Q: A histidine near the start of a helix stands out at this site on a FAD synthetase family protein from Paracoccaceae. A helical minibinder is to fit against it, and these are the sequences.

Target: MESLGKARDITRLHRDAPMLKAAVVTIGAFDGVHLGHQALVRGAQESARKRGLPLVVWTFDPPPKVFFGRATLLCTAHEKVERIASLGVDHLVLSHFDAAFRARTAQSFMADLQAMNPAEVWVGDDFRFGAMQAGDVDLLSRQFTVRMLDPVNCEKGERISSSRIRNLWRAGQYELCRTLLGWTDQFIYPEYEPAW

Starting binder: MKDFLDIRQFKNKEAKKLFLDYLKAYDKEYAKARKYLRENRKDPESEELSEEEEEIYEKLDKKFDKAFDKVKEKIEKILEKE

Predicted starting complex, target first:
Amino acid sequence: MESLGKARDITRLHRDAPMLKAAVVTIGAFDGVHLGHQALVRGAQESARKRGLPLVVWTFDPPPKVFFGRATLLCTAHEKVERIASLGVDHLVLSHFDAAFRARTAQSFMADLQAMNPAEVWVGDDFRFGAMQAGDVDLLSRQFTVRMLDPVNCEKGERISSSRIRNLWRAGQYELCRTLLGWTDQFIYPEYEPAW
Amino acid sequence: MKDFLDIRQFKNKEAKKLFLDYLKAYDKEYAKARKYLRENRKDPESEELSEEEEEIYEKLDKKFDKAFDKVKEKIEKILEKE
């Protein structure tokens, strides 16, 4: 893993989607920035490189499940910013999941996305957006060219997901959690004392 | 004024430190709120918070919106000198 920035690896941080002439955009909660997330970002990155376009990652803090208390956070906002930047991202949009953001319609979200003039939008197959989760991949596909990556599986053939990592952590499978996250730093799981 | 922090010149050590210090304080305070809610929500499957639960986040949201604005102003002044 390379943590040092290169010229193309310099990250510009935004609270809201910037106006751009063109971009490849990937969107997700990216909680933990686990190996599945890294694969999605690298797929979008490769497409951006081939097109000669900037790569935008649009993420949120906290993820909705974490905000509502149904899940624990896999990394801090500080860690998420550092991890995503280390993957080589031209623009990082970090939206705060506050009351105003929660009230935004799917159409308002898509208007913000359109301001970046995305050539492609890369998301997971379960991506939802907008108030009451009214937006889905089908709605997004009506206006944008959407790309989805096949699920990323561990060596045992099981899908890598934030929910699975949380379950493994609760079951005491800490080393497997670190393997599925793919980061070497010693930062603790922020909502639990580190076991290691 | 736009609701974004332009860090294109995040190479400035003072500006970077200001932003990262903001994020660390943000992370610390929201972690306390999330821990409290995780331990005390009566309906953890609902996407509707109670008024008391909403108030916890509203206080932090106001605090950190103001803190973000202050950090943004400080960073902008630093970058104008360069």

How do they meet?

A: Every structure and outcome here is computed, and none comes from an assay. The binder's second helix brings L20, L23, K24 and D27 against that histidine, the target's H78. Its following loop and third helix reach the target's F67, F68 and R70.

Q: With the starting binder as the working design, what does R8I+R41K+E47D do?

A: Predicted binding is about the same, so the mutations are dropped. The binder gives up contact with the target's R12 and hydrogen bonds to its F68 backbone and Q133. The shorter D47 still touches the target's F68 and pairs with R70, which may be what matters there.

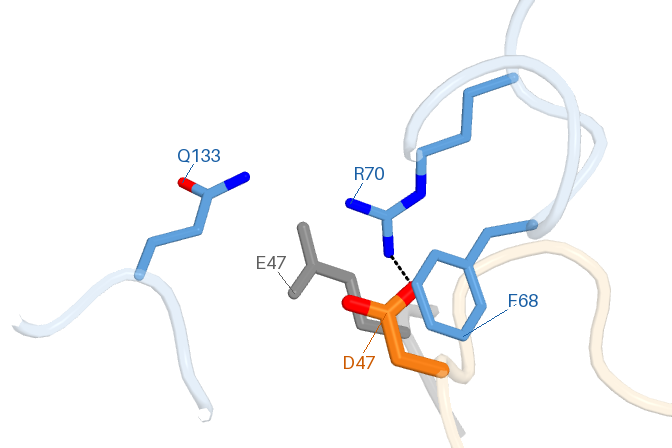
E47D near the target's F68, R70 and Q133, with the old side chain gray, the new one orange and target residues blue. In every panel, a dashed line is a polar contact in that particular model; some don't hold up in repeat predictions, and the text doesn't count them.

Q: What about F4I+D27K+D65E?

A: It is a much poorer predicted binder, with no reliable placement. The binder's D27 had hydrogen-bonded to the backbone of the target's A77 and H78. Exposed amide groups at a helix's start welcome a carboxylate, and lysine is probably a poor substitute, though the other mutations could contribute.

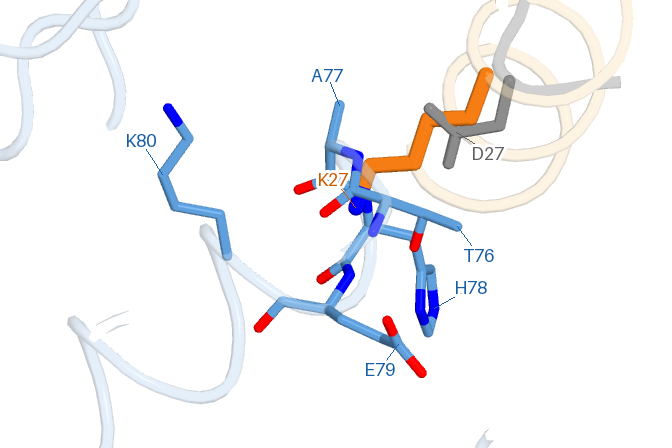
D27K laid onto the earlier pose, near the target's T76, A77 and H78.

Q: And D27T alone?

A: That is predicted to impair binding severely, again leaving the pose uncertain. Threonine is uncharged and branched, and presumably cannot reproduce aspartate's hold on the target's backbone. Here the loss belongs to position 27 alone.

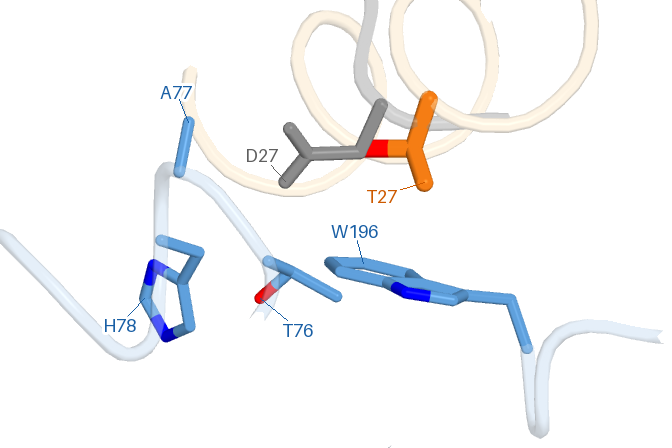
D27T beside the target's T76, A77 and H78.

Q: How does R34E+P44L+E54D fare?

A: Predicted binding is far poorer, and no dependable pose emerges. The binder's R34 had formed a salt bridge with the target's E191, and its E54 with the target's R102. Reversing one charge and shortening the other side chain could disturb both, but neither is tested separately.

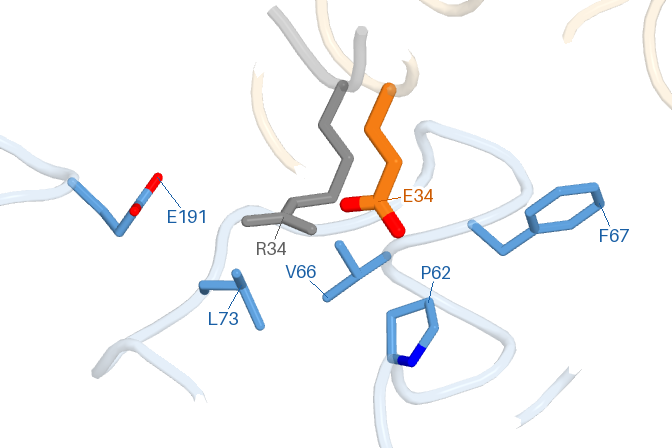
R34E with the target's P62, V66, L73 and E191.

Q: What comes of L23N+E47A+E54Q?

A: This is a far poorer predicted binder, without a clear docking position. A polar residue replaces the leucine against the target's H78 and V81, while the acidic partners of its R70 and R102 lose their charges. Any of these could be costly.

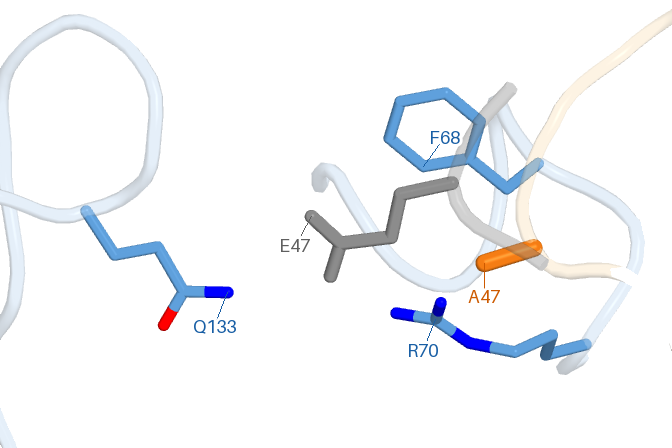
E47A laid onto the earlier pose, near the target's F68, R70 and Q133.

Q: What does R34A do?

A: It is predicted to improve binding and becomes the working design. The salt bridge to the target's E191 goes, and alanine rests against its V66. As the binder shifts, its Y30 meets the target's P62 and its Y26 hydrogen-bonds to the backbone of the target's D61. This spot seems to prefer a nonpolar residue to a charged one.

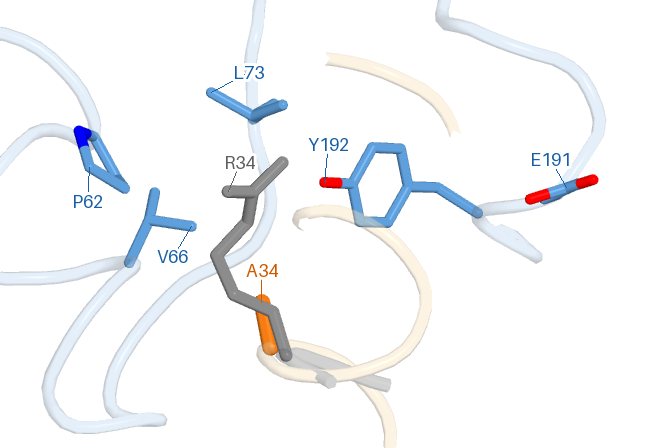
R34A among the target's P62, V66, L73 and E191.

Q: From there, how about L20I+L23A+L37H?

A: The variant is predicted to impair binding greatly, and its placement is unreliable. The binder's L20 had touched the target's H78 and E82, and L23 had covered A77, H78 and V81, while L37 only grazed the target. Shrinking L23 plausibly leaves a gap, although it is not changed alone.

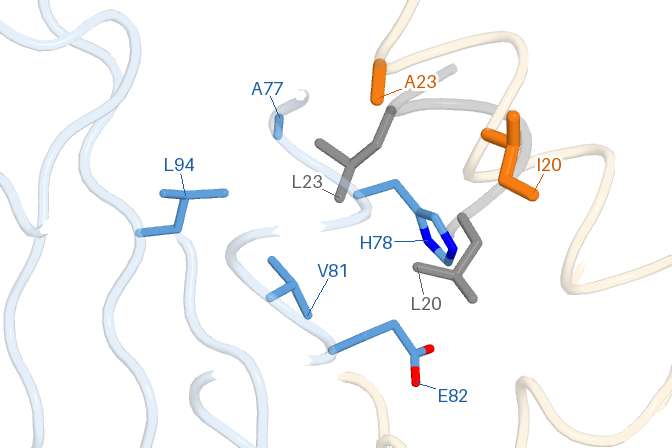
L23A and L20I facing the target's A77, H78, V81 and E82.

Q: And K72Y?

A: It leaves predicted binding essentially unchanged and is not kept. Neither side chain makes lasting contact with the target. Elsewhere, the binder's D69 gains a salt bridge to the target's R15, and its Y26 loses a hydrogen bond to the target's H96.

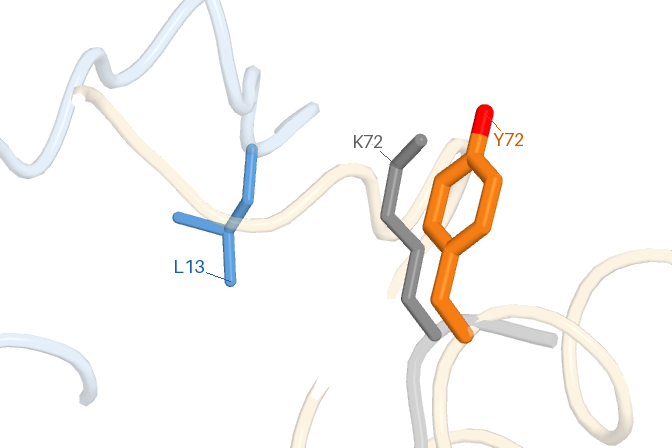
K72Y with the target's L13.

Q: What happens with M1I+P44W+D61H?

A: The result is a much poorer predicted binder. Position 1 stays out of contact, while W44 trades a backbone hydrogen bond to the target's R70 for contact with G69. The binder's H61 hydrogen-bonds to the target's D61 instead of H96. In the shifted pose, the binder's Y26 loses hydrogen bonds and L23 leaves the target's A77, suggesting that the central helix is unseated.

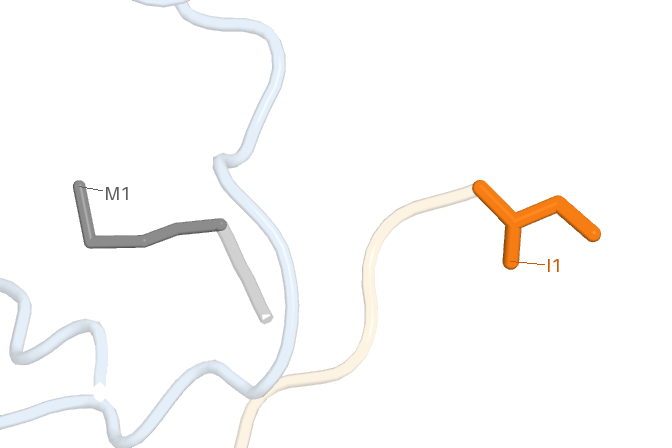
M1I, with the old binder laid onto the new pose and no target residue close enough to draw.

Q: What about D6F+A34F+E47D?

A: This is a better predicted binder, and it takes over as the working design. The binder's position 6, previously without steady contact, now lies against the target's V81 and L92. Its F34 spans the target's P62, V66 and L73, and D47 keeps the R70 salt bridge. The pose shifts and hydrogen bonds to the target's H96 are lost. Added hydrophobic burial probably outweighs that, but neither phenylalanine can be credited individually.

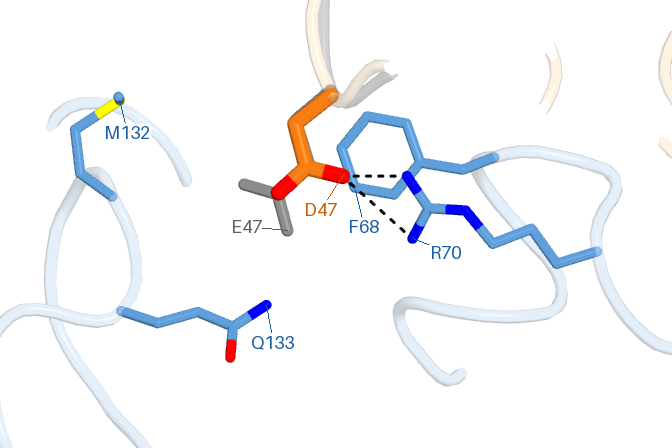
E47D beside the target's F68, R70 and Q133.

Q: How does K2S+F4Q+K72Y compare with that?

A: It is predicted to impair binding. The binder's F4 had been lying against the target's V93 and M116, whereas glutamine touches H14 in an altered pose. Y72 reaches the target's R12, and position 2 had little contact to lose. Uncovering the hydrophobic patch is the likeliest cost.

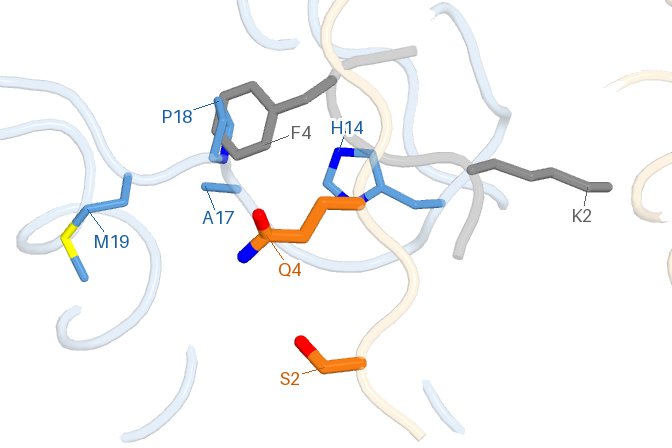
F4Q and K2S near the target's H14, A17 and P18, with the old binder laid onto the new pose.

Q: And D27Q+F34L+D47F?

A: Predicted binding is far poorer, with no trustworthy pose. The binder loses the aspartate hydrogen-bonded to the target's T76, A77 and H78, the ring over its P62, V66 and L73, and the charge paired with its R70. Given D27T, the first loss might be enough.

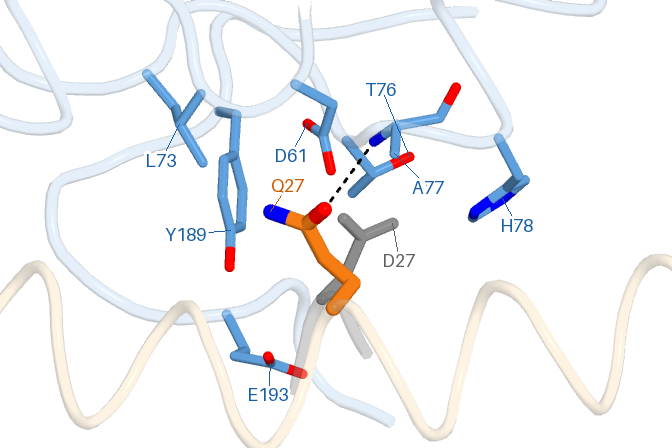
D27Q near the target's D61, T76, A77 and H78.

Q: What does A31F+E54V+Y57L give?

A: A much poorer predicted binder. The binder's position 31 exchanges the target's Y192 for E193 and W196, and as the pose moves, its F34 leaves the target's L73. V54 cannot pair with the target's R102, and L57 still touches the target's F67 but lacks the hydroxyl that bonded to its backbone. The new aromatic contacts apparently do not compensate.

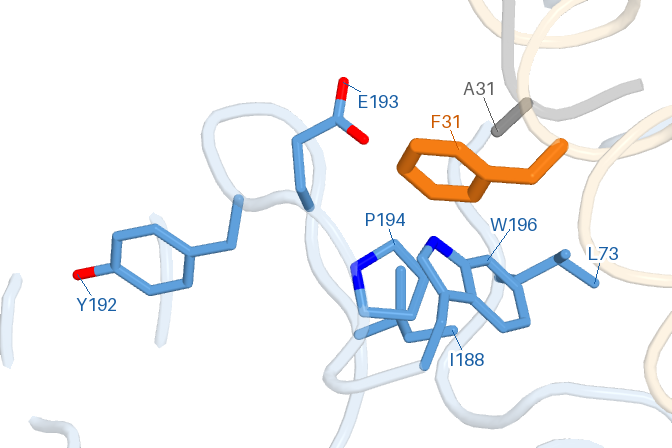
A31F with the target's Y192, E193 and W196.

Q: What about L49Y by itself?

A: It is predicted to impair binding. Tyrosine keeps leucine's contacts with the target's F67 and F68 and adds a hydrogen bond to the F67 backbone. However, the binder shifts, its E54 losing the target's R102 and its F10 losing V81. The larger ring seems to gain locally at the expense of the overall fit.

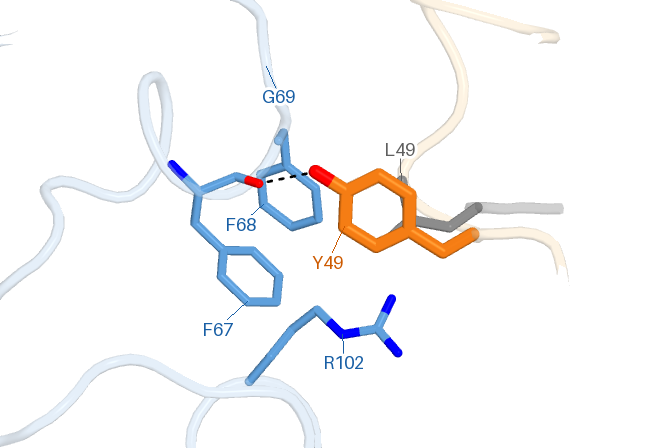
L49Y beside the target's F67, F68 and R102.

Q: How does L5I+L20Y+L37I do?

A: It is neither a better nor a poorer predicted binder, so the working design stays. The binder's I5 touches the target's L94 and forms a backbone hydrogen bond with it, Y20 spreads over the target's H78, V81 and E82, and position 37 remains peripheral. The contacts do not explain why these additions bring no gain.

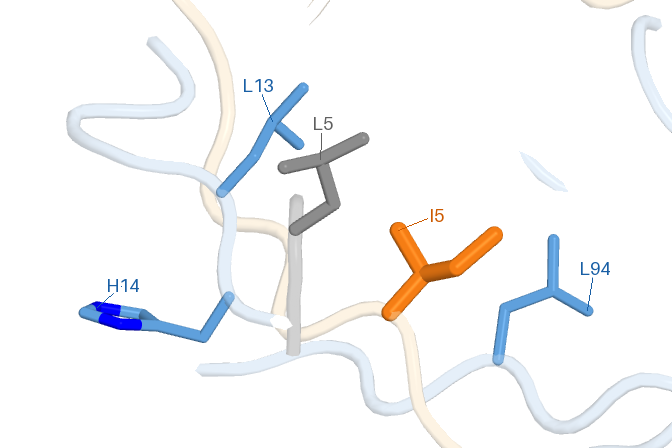
L5I near the target's L13, H14 and L94.

Q: And F4L+D27V+P44Y?

A: Together they are predicted to impair binding heavily, leaving no credible placement. Valine's side chain cannot hydrogen-bond to the target's T76, A77 or H78, in keeping with the other replacements of D27. Changing the residues that meet the target's V93 and R70 may add to the damage.

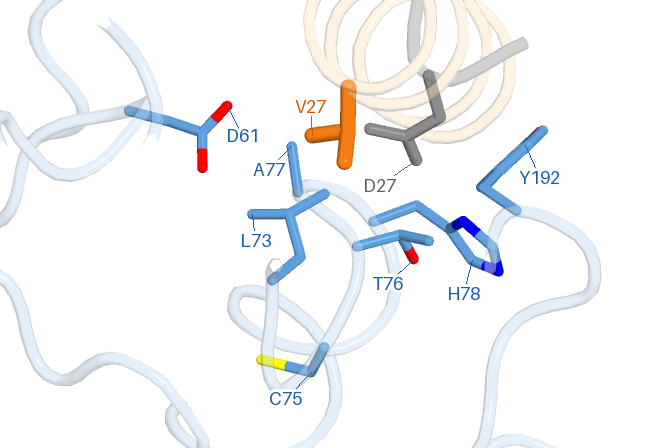
D27V laid onto the earlier pose, near the target's T76, A77 and H78.

Q: What follows from F10E+E54G+Y57F?

A: This variant is a far poorer predicted binder. Its position 10 leaves the target's V81, position 54 loses the R102 salt bridge, and position 57 keeps its ring against the target's F67 but loses the hydrogen bond. Glycine may also weaken the binder's third helix.

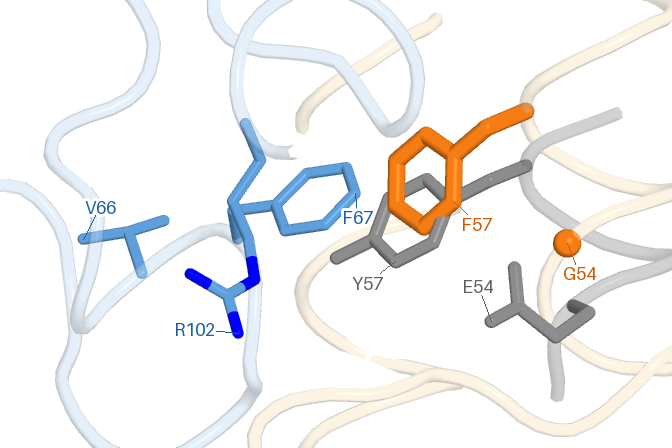
Y57F and E54G with the target's V66, F67 and R102.

Q: What about F6W+Y30L+R41E?

A: The combination is predicted to impair binding sharply. The binder's W6 touches a broad patch including the target's H91, V93 and M116, but the pose moves. Its position 30 swaps the target's H96 for F67, position 41 loses its hydrogen bond to the F68 backbone, and Y26 loses its own to the target's D61. A well-buried tryptophan apparently cannot offset disruption elsewhere.

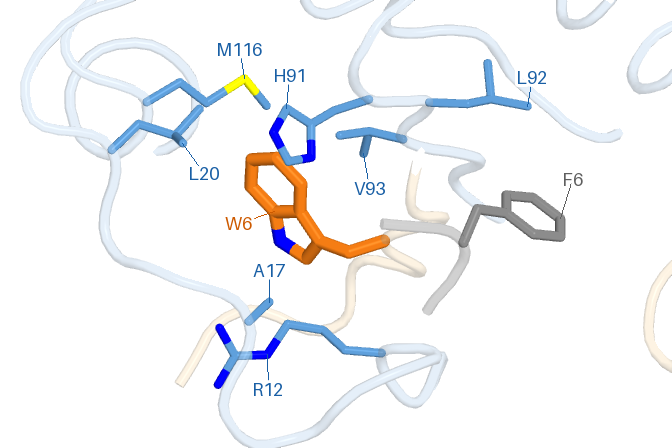
F6W among the target's R12, H91, V93 and M116.

Q: Which design comes out best?

A: The working design, carrying D6F+R34F+E47D relative to the start. It is a far better predicted binder than the original, with a confidently modelled interface.

Its sequence: MKDFLFIRQFKNKEAKKLFLDYLKAYDKEYAKAFKYLRENRKDPESDELSEEEEEIYEKLDKKFDKAFDKVKEKIEKILEKE

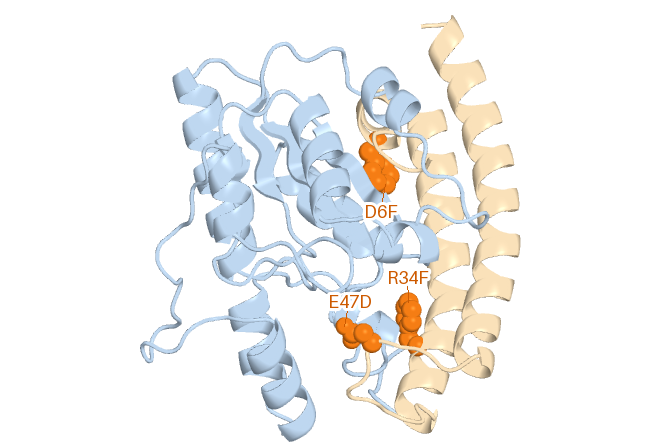
The final complex, with the target pale blue, the binder pale orange and side chains that differ from the start as orange spheres.

Q: So what does this target want from a binder?

A: Most clearly, the predictions favor aspartate at binder position 27, against the target's T76, A77 and H78. Nearby, the binder's L23 covers the target's V81, and its Y26 and Y30 meet the target's H96. They also favor a nonpolar residue at 34, over the target's P62, V66 and L73, and phenylalanines at 4 and 6, against its V93, M116, V81 and L92.

Around the target's F67 and F68, they favor leucine at binder position 49 and tyrosine at 57, with acids at 47 and 54 for the target's R70 and R102. Apart from positions 27, 34 and 49, these preferences rest on combined mutations or contacts alone and are less certain.

The predictions argue against replacing D27, putting a charge at 34, making the hydrophobic contacts polar, or adding bulk that displaces the rest of the interface.